# Reading an antibody interface: an Fv against a JAB-like toxin 1 domain

The starting design is an antibody Fv, made of a heavy chain (HC) and a light chain (LC) variable domain. Its target is a JAB-like toxin 1 domain-containing protein from Prevotellaceae, and modelling finds no reliable way to seat the Fv on it.

Starting design: VH: EVQLVESGGGLVQPGGSLRLSCAASGFTFSDYSMNWVRQAPGKGLEWVSYINSDGSTIYYADSVKGRFTISRDNAKNSLYLQMNSLRAEDTAVYYCAREGEPLIGTSGFGELAYWGQGTLVTVSS VL: DIVMTQSPLSLPVTPGEPASISCRSSQSYVKSNRINIVDWYLQKPGQSPQLLIYLVPLRASGVPDRFSGSGSGTDFTLKISRVEAEDVGVYYCMQRNDLRTFGQGTRLEIK

Target: MYDVYQVRGDKQGTLLFEYFSKNTSVEWSQMQTGFKGKRGLNYITTSHQHSTETGMADLFDKQLKNGYTLRSNVHSHPENTPYPSGLNGGSGDIPYAQWITDESKQNPSFKIYLPGKGTYVKFSPNSSPEDFGFGIPTYNLKGVTVVGHKKKK

Computed backbone of the complex, before any changes:
């Protein structure tokens, strides 16, 4: 079960999304559709969960993939984790972004809102761990190069 | 253009009855929840009653429960308020108000986006 | 019933200066991770109320951007960045989490 808010205007939609994100401890999503600016139709959802938001996925699959221009997808991380989940190719934000892009045949921007910091972190369907400070150190072990990763917080 | 026009107000004695009407135009009336709000002379706004789009859900303020009945006729684009057992404190301008656009996947009370010009009810002996 | 308490009840303002009106709800939803849903209305002299702010912080269509709404917990504020003569009237907050309850109103007057 999830809530959906439909708001005309990108500025108003973003204002509401940020307000909801700052004033709860659950995840919210925002999808901006149609023309930019005052005519933009913004969809804002929550499934009332602390670590996932499933309403936008359902709304996209049932409605927004059909005939909507998709410009921007944002979700909030109530705990201010500054990177998307799924960077390792498992489940999470990266496969979600890939699915939206593939199913809609469009390339919306993807961002995470950090309500405690009031800032945004960009990602894409092609984001890698290195993009978020998880380095792949190169080692030479007996003449063999080894690649590894570090996580950024 | 959204228009709401109230009628049926007037002077009535305590214990009497009065029926208010609100004629709606410029929108698909059957898609929207409707409300009555009143304002006693020189006083603030007081919500009176709510009816959802198909009339299946109705609420009243405690001050009018058992005395007032809200109804709608979607074929006639009309909202009604039947007021019985009227008291002096029911003296007010009564406004018909339409809620804003329904939200997808959510139920609840909407903002009062459009208001009529009101009709005066005076309850005096 | 949820009580909405406005302050001040009367607000004389010099044109061109800012104004701020407060509204407090008797019901908090912070512990249940729900939002207090608050709207603001203006009733100009001799007119019906009109919607200004809905679902704080959103402005209604046609409302100038000098009007803004904000809130934290149970405390809500309507601000007018530069008051104009046409802003005269009575401002009401309204909660719609449980039925509908208006505040008492704040009369804004030009000084």
């Amino acid at each position: 079960m999830y809530d959906v808010y439909q708001v005309r205007g990108d500025k108003q939609g973003t204002l509401l999304f940020e307000y909801f994100s700052k004033n709860t401890s659950v995840e919210w999503s925002q999808m901006q559709t149609g023309f930019k600016g005052k005519r933009g139709l913004n969809y804002i959802t929550t499934s009332h969960q602390h670590s996932t938001e499933t309403g936008m996925a359902d709304l996209f699959d049932k409605q927004l993939k059909n005939g909507y221009t998709l410009r921007s997808n944002v979700h909030s991380h109530p705990e201010n984790t500054p990177y998307p989940s799924g960077l390792n190719g498992g489940s999470g934000d990266i496969p979600y972004a890939q699915w939206i892009t593939d199913e809609s045949k469009q390339n919306p921007s993807f961002k995470i809102y950090l309500p405690g910091k009031g800032t945004y972190v960009k990602f894409s369907p092609n984001s890698s761990p290195e993009d978020f400070g998880f380095g792949i150190p190169t080692y030479n072990l007996k003449g063999v190069t080894v690649v590894g990763h570090k996580k950024k917080k | 253009e959204v228009q709401l026009v109230e009628s049926g107000g007037g002077l009535v004695q305590p214990g009497g009855s009065l029926r208010l009407s609100c004629a709606a135009s410029g929108f698909t009336f059957s898609d929207y929840s409707m409300n009555w709000v009143r304002q006693a002379p020189g006083k603030g706004l007081e919500w009176v009653s709510y009816i959802n789009s198909d009339g299946s859900t109705i609420y009243y303020a405690d001050s009018v429960k058992g005395r007032f009945t809200i109804s709608r006729d979607n074929a006639k684009n009309s909202l009604y308020l039947q007021m019985n057992s009227l008291r002096a404190e029911d003296t007010a301008v009564y406004y018909c108000a339409r809620e804003g656009e329904p939200l997808i996947g959510t139920s609840g009370f909407g903002e009062l986006a459009y208001w009529g010009q009101g009709t005066l009810v005076t309850v005096s002996s | 019933d949820i009580v909405m308490t406005q302050s001040p009840l009367s607000l004389p303002v010099t044109p061109g200066e800012p104004a701020s009106i407060s509204c407090r709800s008797s019901q908090s939803y912070v512990k249940s991770n729900r939002i207090n849903i608050v709207d603001w209305y203006l009733q100009k002299p001799g007119q019906s109320p009109q919607l200004l702010i809905y679902l704080v912080p959103l402005r209604a269509s046609g409302v100038p951007d000098r009007f803004s709404g904000s809130g934290s917990g149970t405390d809500f504020t309507l601000k007018i960045s530069r008051v104009e003569a046409e802003d005269v009237g009575v401002y009401y907050c309204m909660q719609r989490n449980d039925l509908r309850t208006f505040g008492q109103g704040t009369r804004l007057e030009i000084k």

Every structure and every shift in binding described here comes from computation, and none has been checked by experiment. Residues are numbered sequentially along each chain, not by an antibody scheme. Binder residues are labelled HC or LC, and unlabelled residues are the target's. Each mutant is made from, and compared with, the best design so far, called the parent.

## 1. LC positions 55 and 58

The first mutant has two swaps in CDR-L2: L to I at LC position 55 and L to F at LC position 58. Without a settled pose, neither leucine has known partners.

The pair is worth a look, because it is predicted to impair binding. The mutant also lacks a reliable pose, so contacts cannot explain the loss. The starting design remains the parent.

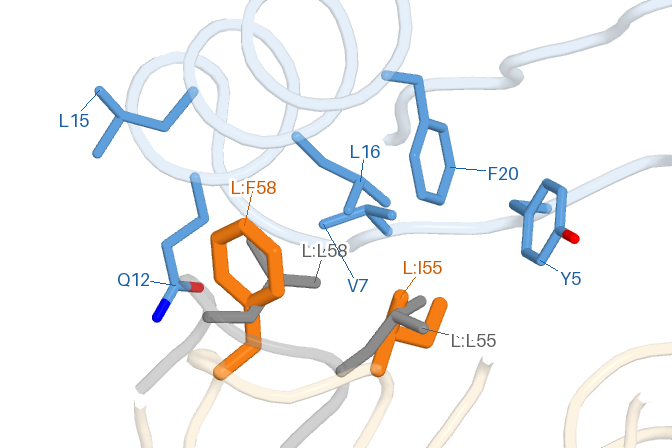
L to I at LC position 55 and L to F at LC position 58, with old side chains gray, new ones orange, and target residues including Y5, V7, Q12 and L16 blue. Each close-up shows one of several predicted models, with close polar atoms joined by dashes; only those that persist from model to model count as bonds in the text.

## 2. LC position 58

Now L to F at LC position 58 is made alone, again with the leucine's partners unknown.

Introduced into this binder, the swap is a predicted setback, and it is dropped. The pose stays uncertain. An aromatic ring may suit this position less well than a branched aliphatic chain, but there are no contacts to show why.

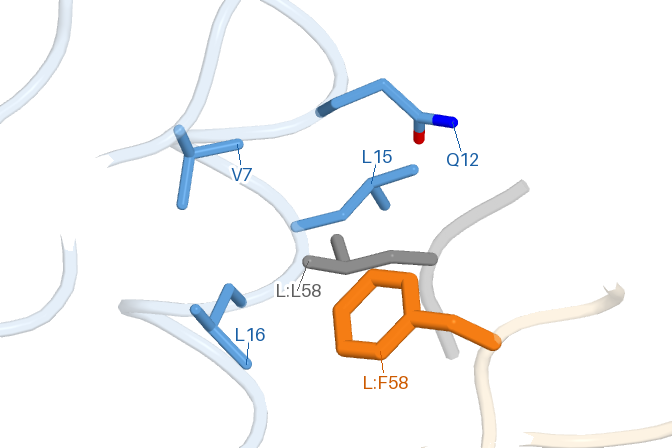
L to F at LC position 58, with target V7, Q12, L15 and L16.

## 3. HC position 103

This mutant swaps L to F at HC position 103, in CDR-H3. The leucine has no contacts we can trust.

In terms of predicted binding, the swap is an improvement over the parent. A credible pose appears, with HC F103 against Y5 on a target strand. The broader ring plausibly gives the loop enough packing surface to settle. This mutant becomes the parent.

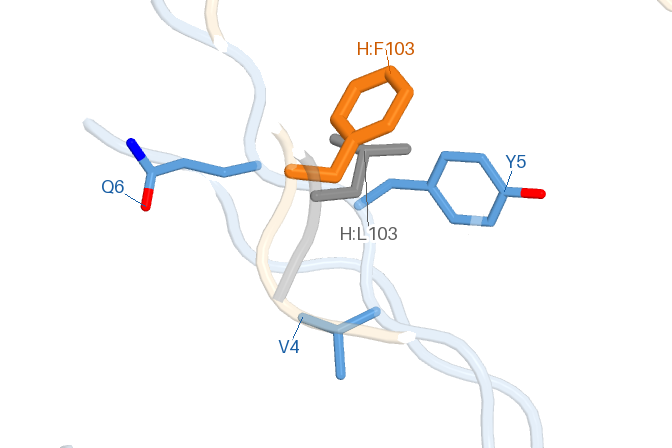
L to F at HC position 103, with target V4, Y5 and Q6.

## 4. HC position 108 and LC position 57

The swaps are G to I at HC position 108, in CDR-H3, and P to L at LC position 57, in CDR-L2. The glycine makes no lasting contact, while the proline rests on L15 and Y19 of a target helix.

The binder bearing both is expected to stick better than the parent. HC I108 reaches Y5, and LC L57 adds L16 to the proline's partners, although LC L55 loses F20. Both swaps probably bury more nonpolar surface, so neither gets sole credit. Both are carried forward.

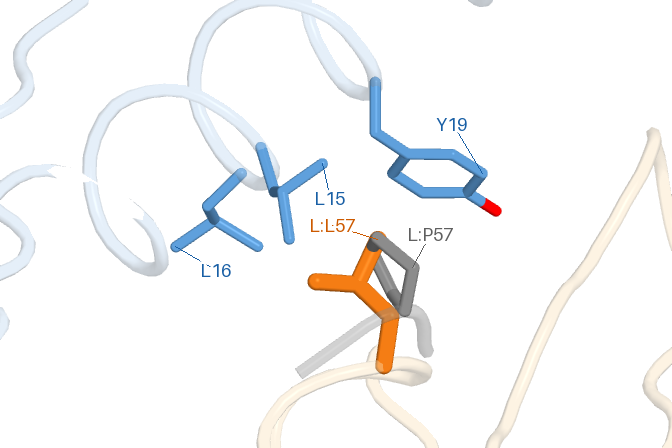
P to L at LC position 57, with target L15, L16 and Y19.

## 5. HC position 104

Next is I to G at HC position 104, in CDR-H3, where the isoleucine lies against V4.

The swap is worth a look, because removing a whole side chain hardly moves predicted binding. HC G104 only grazes V4, while HC F103 gains contact with Q6, which may offset the loss. The parent is unchanged.

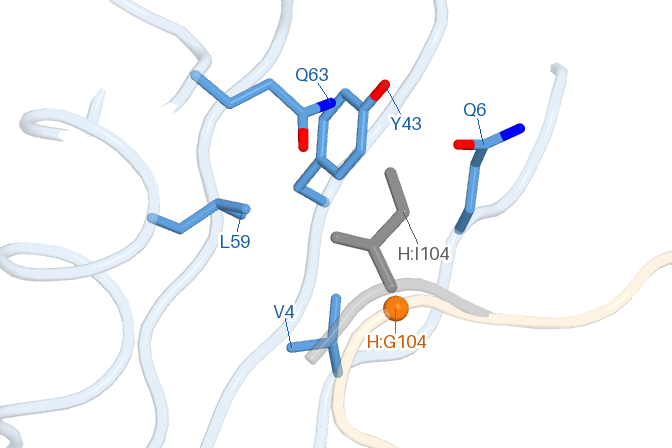
I to G at HC position 104, with target V4, Q6, L59 and Q63.

## 6. HC position 103 and LC position 57

This mutant combines F to Y at HC position 103 with L to F at LC position 57. The parent's phenylalanine touches Y5, and its leucine covers L15, L16 and Y19.

Introduced together, the swaps are a setback for computed binding. HC Y103 sits against V4 instead of Y5. LC F57 keeps the same helix partners, but the backbone of LC R59 loses its hydrogen bond to Q12. The added hydroxyl or the bulkier LC side chain may nudge a loop out of place. Neither is kept.

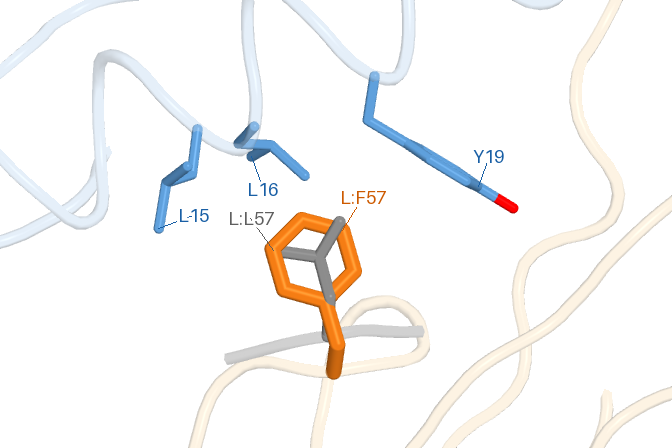
L to F at LC position 57, with target L15, L16 and Y19.

## 7. HC position 106 and LC positions 37 and 58

The swaps are T to Q at HC position 106, I to R at LC position 37 and L to F at LC position 58. HC T106, in CDR-H3, touches D3, and LC I37, in CDR-L1, brushes Y5. LC L58 nestles among V7, Q12 and L16.

In terms of predicted binding, this is a large step backward, and the parent stays. No dependable pose remains. LC F58 is a suspect because it was unfavorable alone, though a charged arginine near Y5 could add to the damage.

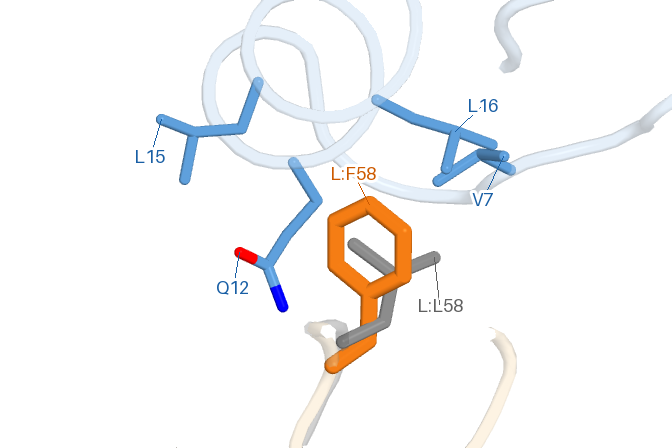
L to F at LC position 58, with target V7, Q12, L15 and L16.

## 8. LC positions 35 and 56

Here we have I to W at LC position 35, in CDR-L1, and V to R at LC position 56, in CDR-L2. The isoleucine fits among Y19, F20, N23 and T24, and the valine leans on Y19.

The binder bearing these swaps is predicted to stick far worse than the parent, and it is set aside. It can no longer be placed with confidence. Both new side chains are much larger, so crowding around Y19 is a reasonable guess, though we cannot tell which is responsible.

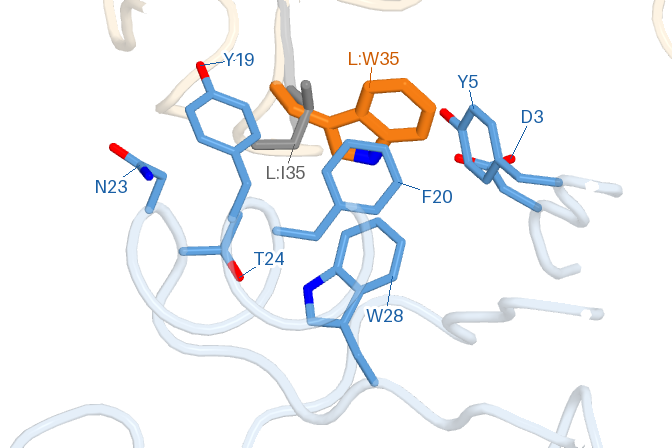
I to W at LC position 35, with the mutant laid onto the parent's pose beside target Y19, F20, N23, T24 and W28.

## 9. HC position 105

This mutant swaps G to A at HC position 105, a CDR-H3 residue in faint contact with Y2.

The swap is worth a look, because it leaves modelled binding about where it was. HC A105 only skims Y2 and V4, suggesting that a methyl group fits but buries too little to matter. The parent keeps its glycine.

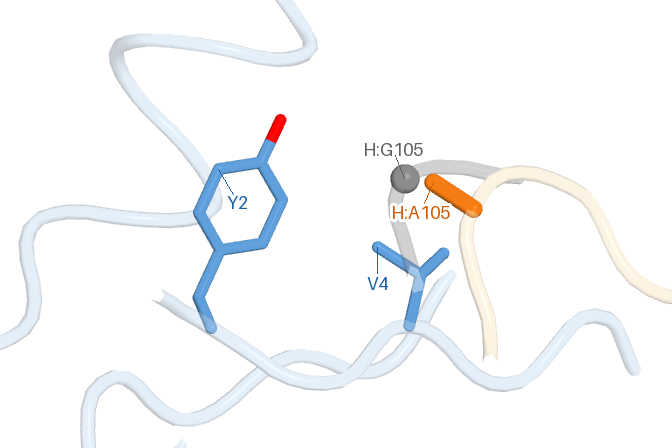
G to A at HC position 105, with target Y2 and V4.

## 10. HC positions 31, 106 and 108

The swaps are D to K at HC position 31, T to I at HC position 106 and I to K at HC position 108. HC D31, in CDR-H1, has no steady partner, HC T106 touches D3, and HC I108 touches Y5.

Introduced into this binder, the set is a neutral change for predicted binding. HC K31 stays unengaged, HC I106 moves to M1 and Y2, and HC K108 keeps Y5 while forming a salt bridge with D3. Elsewhere, HC I104 gains L59 and LC N33 gains S25, but LC L57 loses L16. Gains and losses may cancel, and a salt bridge often barely repays the cost of stripping water from its charges. The parent stands.

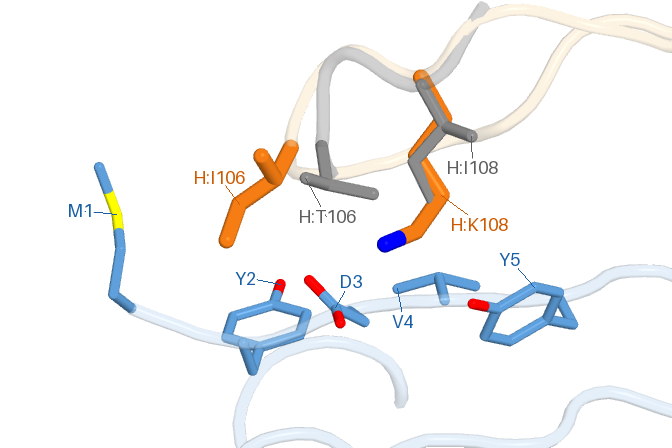
T to I at HC position 106 and I to K at HC position 108, with target M1, Y2, D3 and Y5.

## 11. HC position 104 and LC position 56

This mutant pairs I to D at HC position 104 with V to P at LC position 56. The old residues rest on V4 and Y19, respectively.

In terms of computed binding, the pair is a long step backward, and it is discarded. HC D104 still touches V4 and adds a backbone-to-backbone hydrogen bond with it, LC P56 keeps Y19, and LC L57 loses L15. These modest changes hardly explain so large a drop. Partial burial of the aspartate's charge, or proline's constraint on CDR-L2, could be the cause.

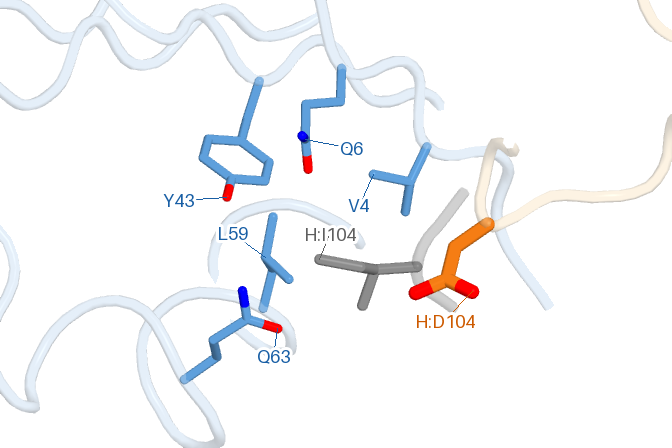
I to D at HC position 104, with target V4, Q6, L59 and Q63.

## 12. HC position 103 and LC position 55

The swaps are F to W at HC position 103 and L to E at LC position 55. Both old residues contact Y5, and the leucine also meets L16.

The binder bearing them is expected to stick far worse than the parent, and neither is kept. The pose becomes unreliable. Glutamate would put a charge against a largely nonpolar patch, and tryptophan may be too large for its site. Either could be enough.

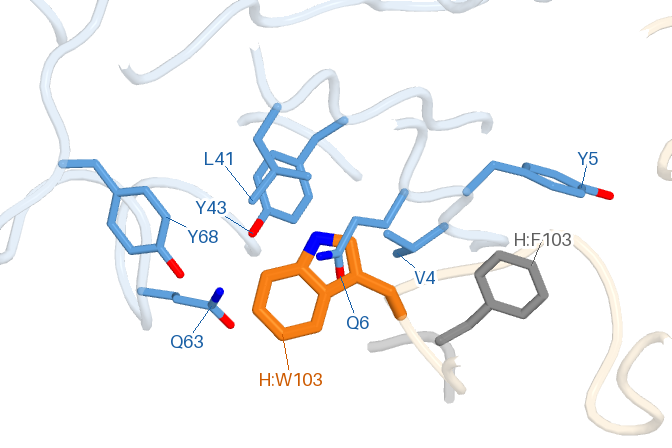
F to W at HC position 103, with the mutant laid onto the parent's pose beside target Y5, Q6, L41, Y43 and Y68.

## 13. LC positions 34 and 59

This mutant has R to N at LC position 34, in CDR-L1, and R to Q at LC position 59, in CDR-L2. LC R34 brushes T24 and H48, while LC R59 hydrogen-bonds to Q12 through its backbone.

The pair is worth a look, because it is predicted to improve binding. LC N34 lightly touches D3, T24 and H48, and LC Q59 preserves the backbone bond. HC F103 gains V4 and LC I37 gains F20, while LC N33 loses a hydrogen bond to S25. Shedding long, charged side chains with little to do may let neighboring residues seat better. Both swaps enter the parent, their separate effects unknown.

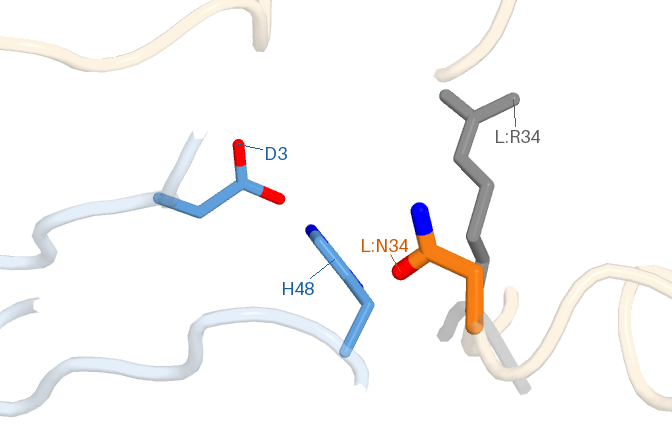
R to N at LC position 34, with target D3 and H48.

## 14. HC positions 104, 105 and 106

Adjacent CDR-H3 residues change together: I to G at HC position 104, G to I at HC position 105 and T to I at HC position 106. In the current parent, HC I104 lies on L59, while the other two only graze Y2, D3 and V4.

In terms of predicted binding, the trio is an improvement over the parent. HC G104 barely reaches Q63, but HC I105 presses against helix residues L59 and K62, and its backbone hydrogen-bonds to Q63. HC I106 meets Q6. New hydrogen bonds run from the backbone of HC E101 to Q6 and from that of HC F103 to Q63, and LC N34 settles against H48.

Moving the glycine may let the loop bend so that both its side chains and its backbone engage the target. The swap to HC G104 was neutral alone in an earlier parent, which points to the isoleucines or to the combination. All three are carried forward.

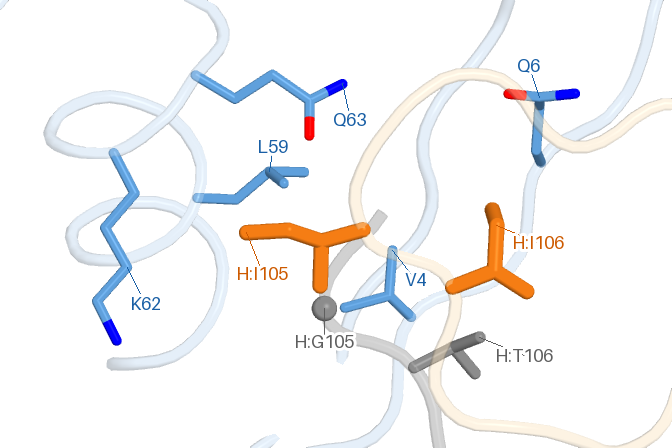
G to I at HC position 105 and T to I at HC position 106, with the old binder laid onto the new pose beside target Q6, L59, K62 and Q63.

## 15. LC position 33

The swap is N to G at LC position 33, in CDR-L1. The asparagine sits against target loop residues V26 and H48. Its backbone hydrogen-bonds to H48, and its side chain bonds to the backbone of H48.

In terms of predicted binding, this is a large step backward, so the asparagine stays. LC G33 only skims T24, V26 and H48. The effect reaches the other chain, where HC E101 loses its bond to Q6, HC F103 its bond to Q63, and HC I105 its contact with K62. The asparagine therefore seems to help orient the whole Fv.

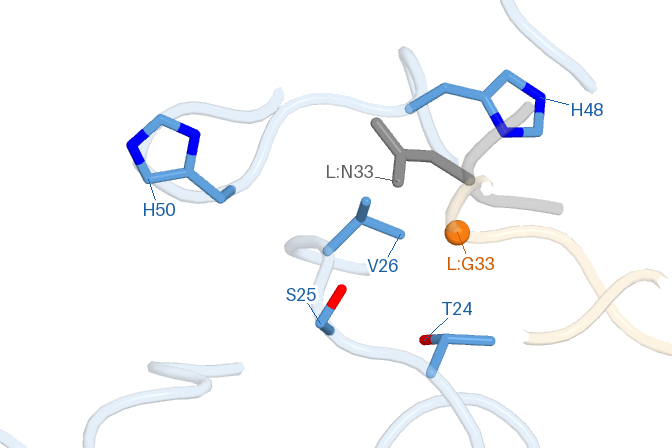
N to G at LC position 33, with target T24, V26 and H48.

## 16. HC position 104 and LC positions 55 and 59

The swaps are G to R at HC position 104, L to I at LC position 55 and Q to F at LC position 59. The glycine grazes Q63, the leucine contacts Y5 and L16, and the glutamine's backbone bonds to Q12.

The binder bearing these swaps is predicted to stick far worse than the parent, which is retained. With no trustworthy pose, contacts offer no explanation. Arginine might disturb the bend in CDR-H3, isoleucine's branch near the backbone might spoil the fit on Y5 and L16, or the new ring might displace CDR-L2.

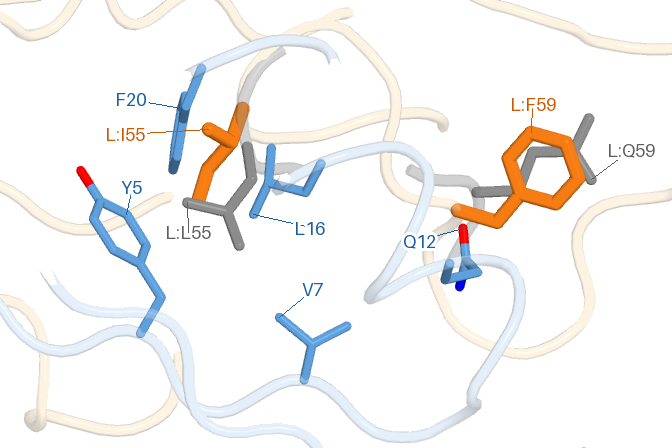
L to I at LC position 55 and Q to F at LC position 59, with target Y5, Q12 and L16.

## The final design

The best design is mutant 14, which has a confidently modelled interface and is predicted to bind far better than the start. It differs from the start by HC F103, HC G104, HC I105, HC I106, HC I108, LC N34, LC L57 and LC Q59.

Final design: VH: EVQLVESGGGLVQPGGSLRLSCAASGFTFSDYSMNWVRQAPGKGLEWVSYINSDGSTIYYADSVKGRFTISRDNAKNSLYLQMNSLRAEDTAVYYCAREGEPFGIISIFGELAYWGQGTLVTVSS VL: DIVMTQSPLSLPVTPGEPASISCRSSQSYVKSNNINIVDWYLQKPGQSPQLLIYLVLLQASGVPDRFSGSGSGTDFTLKISRVEAEDVGVYYCMQRNDLRTFGQGTRLEIK

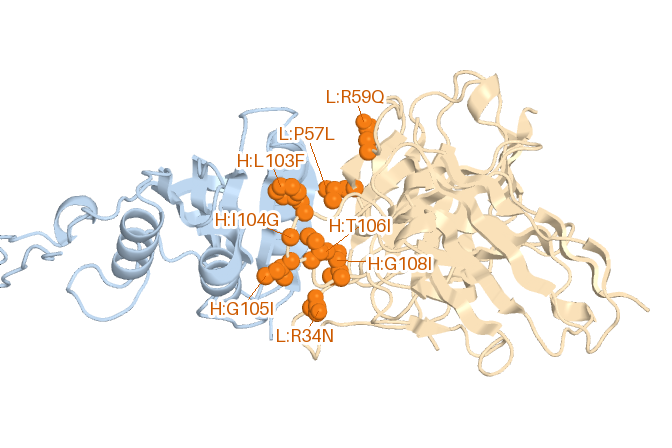
The whole final complex, with the target pale blue, the binder pale orange, and side chains that differ from the start as orange spheres.

## What this target wants from a binder

Along the helix running through Q12 to N23 and the neighboring strand, the predictions favor moderately sized aliphatic side chains. LC L55, LC V56, LC L57 and LC L58 together cover Y5, V7, Q12, L15, L16 and Y19. LC I35 fits among Y19, F20, N23, T24 and W28, and LC I37 spans Y5 and F20. Hydrogen bonds border this patch, from LC Y54 and the backbone of LC Q59 to Q12, and from the backbone of LC G71 to Y19.

Near H48, they favor small, neutral, polar residues. LC N33 has the clearest support, and LC N34 touches H48 and hydrogen-bonds to D3 in the final model.

In CDR-H3, they favor phenylalanine at HC position 103, which ends up against L41 and Y68 with its backbone bonded to Q6, Y43 and Q63. A glycine follows, then HC I105 on L59 and K62 and HC I106 on Q6. HC S107 pairs with the backbone of V4, and HC I108 rests on Y5.

The predictions argue most directly against phenylalanine at LC position 58 and glycine at LC position 33. More tentatively, since these swaps came in groups, they disfavor extra bulk, charge or a new proline in the LC's nonpolar patch, tyrosine or tryptophan at HC position 103, and charge at HC position 104.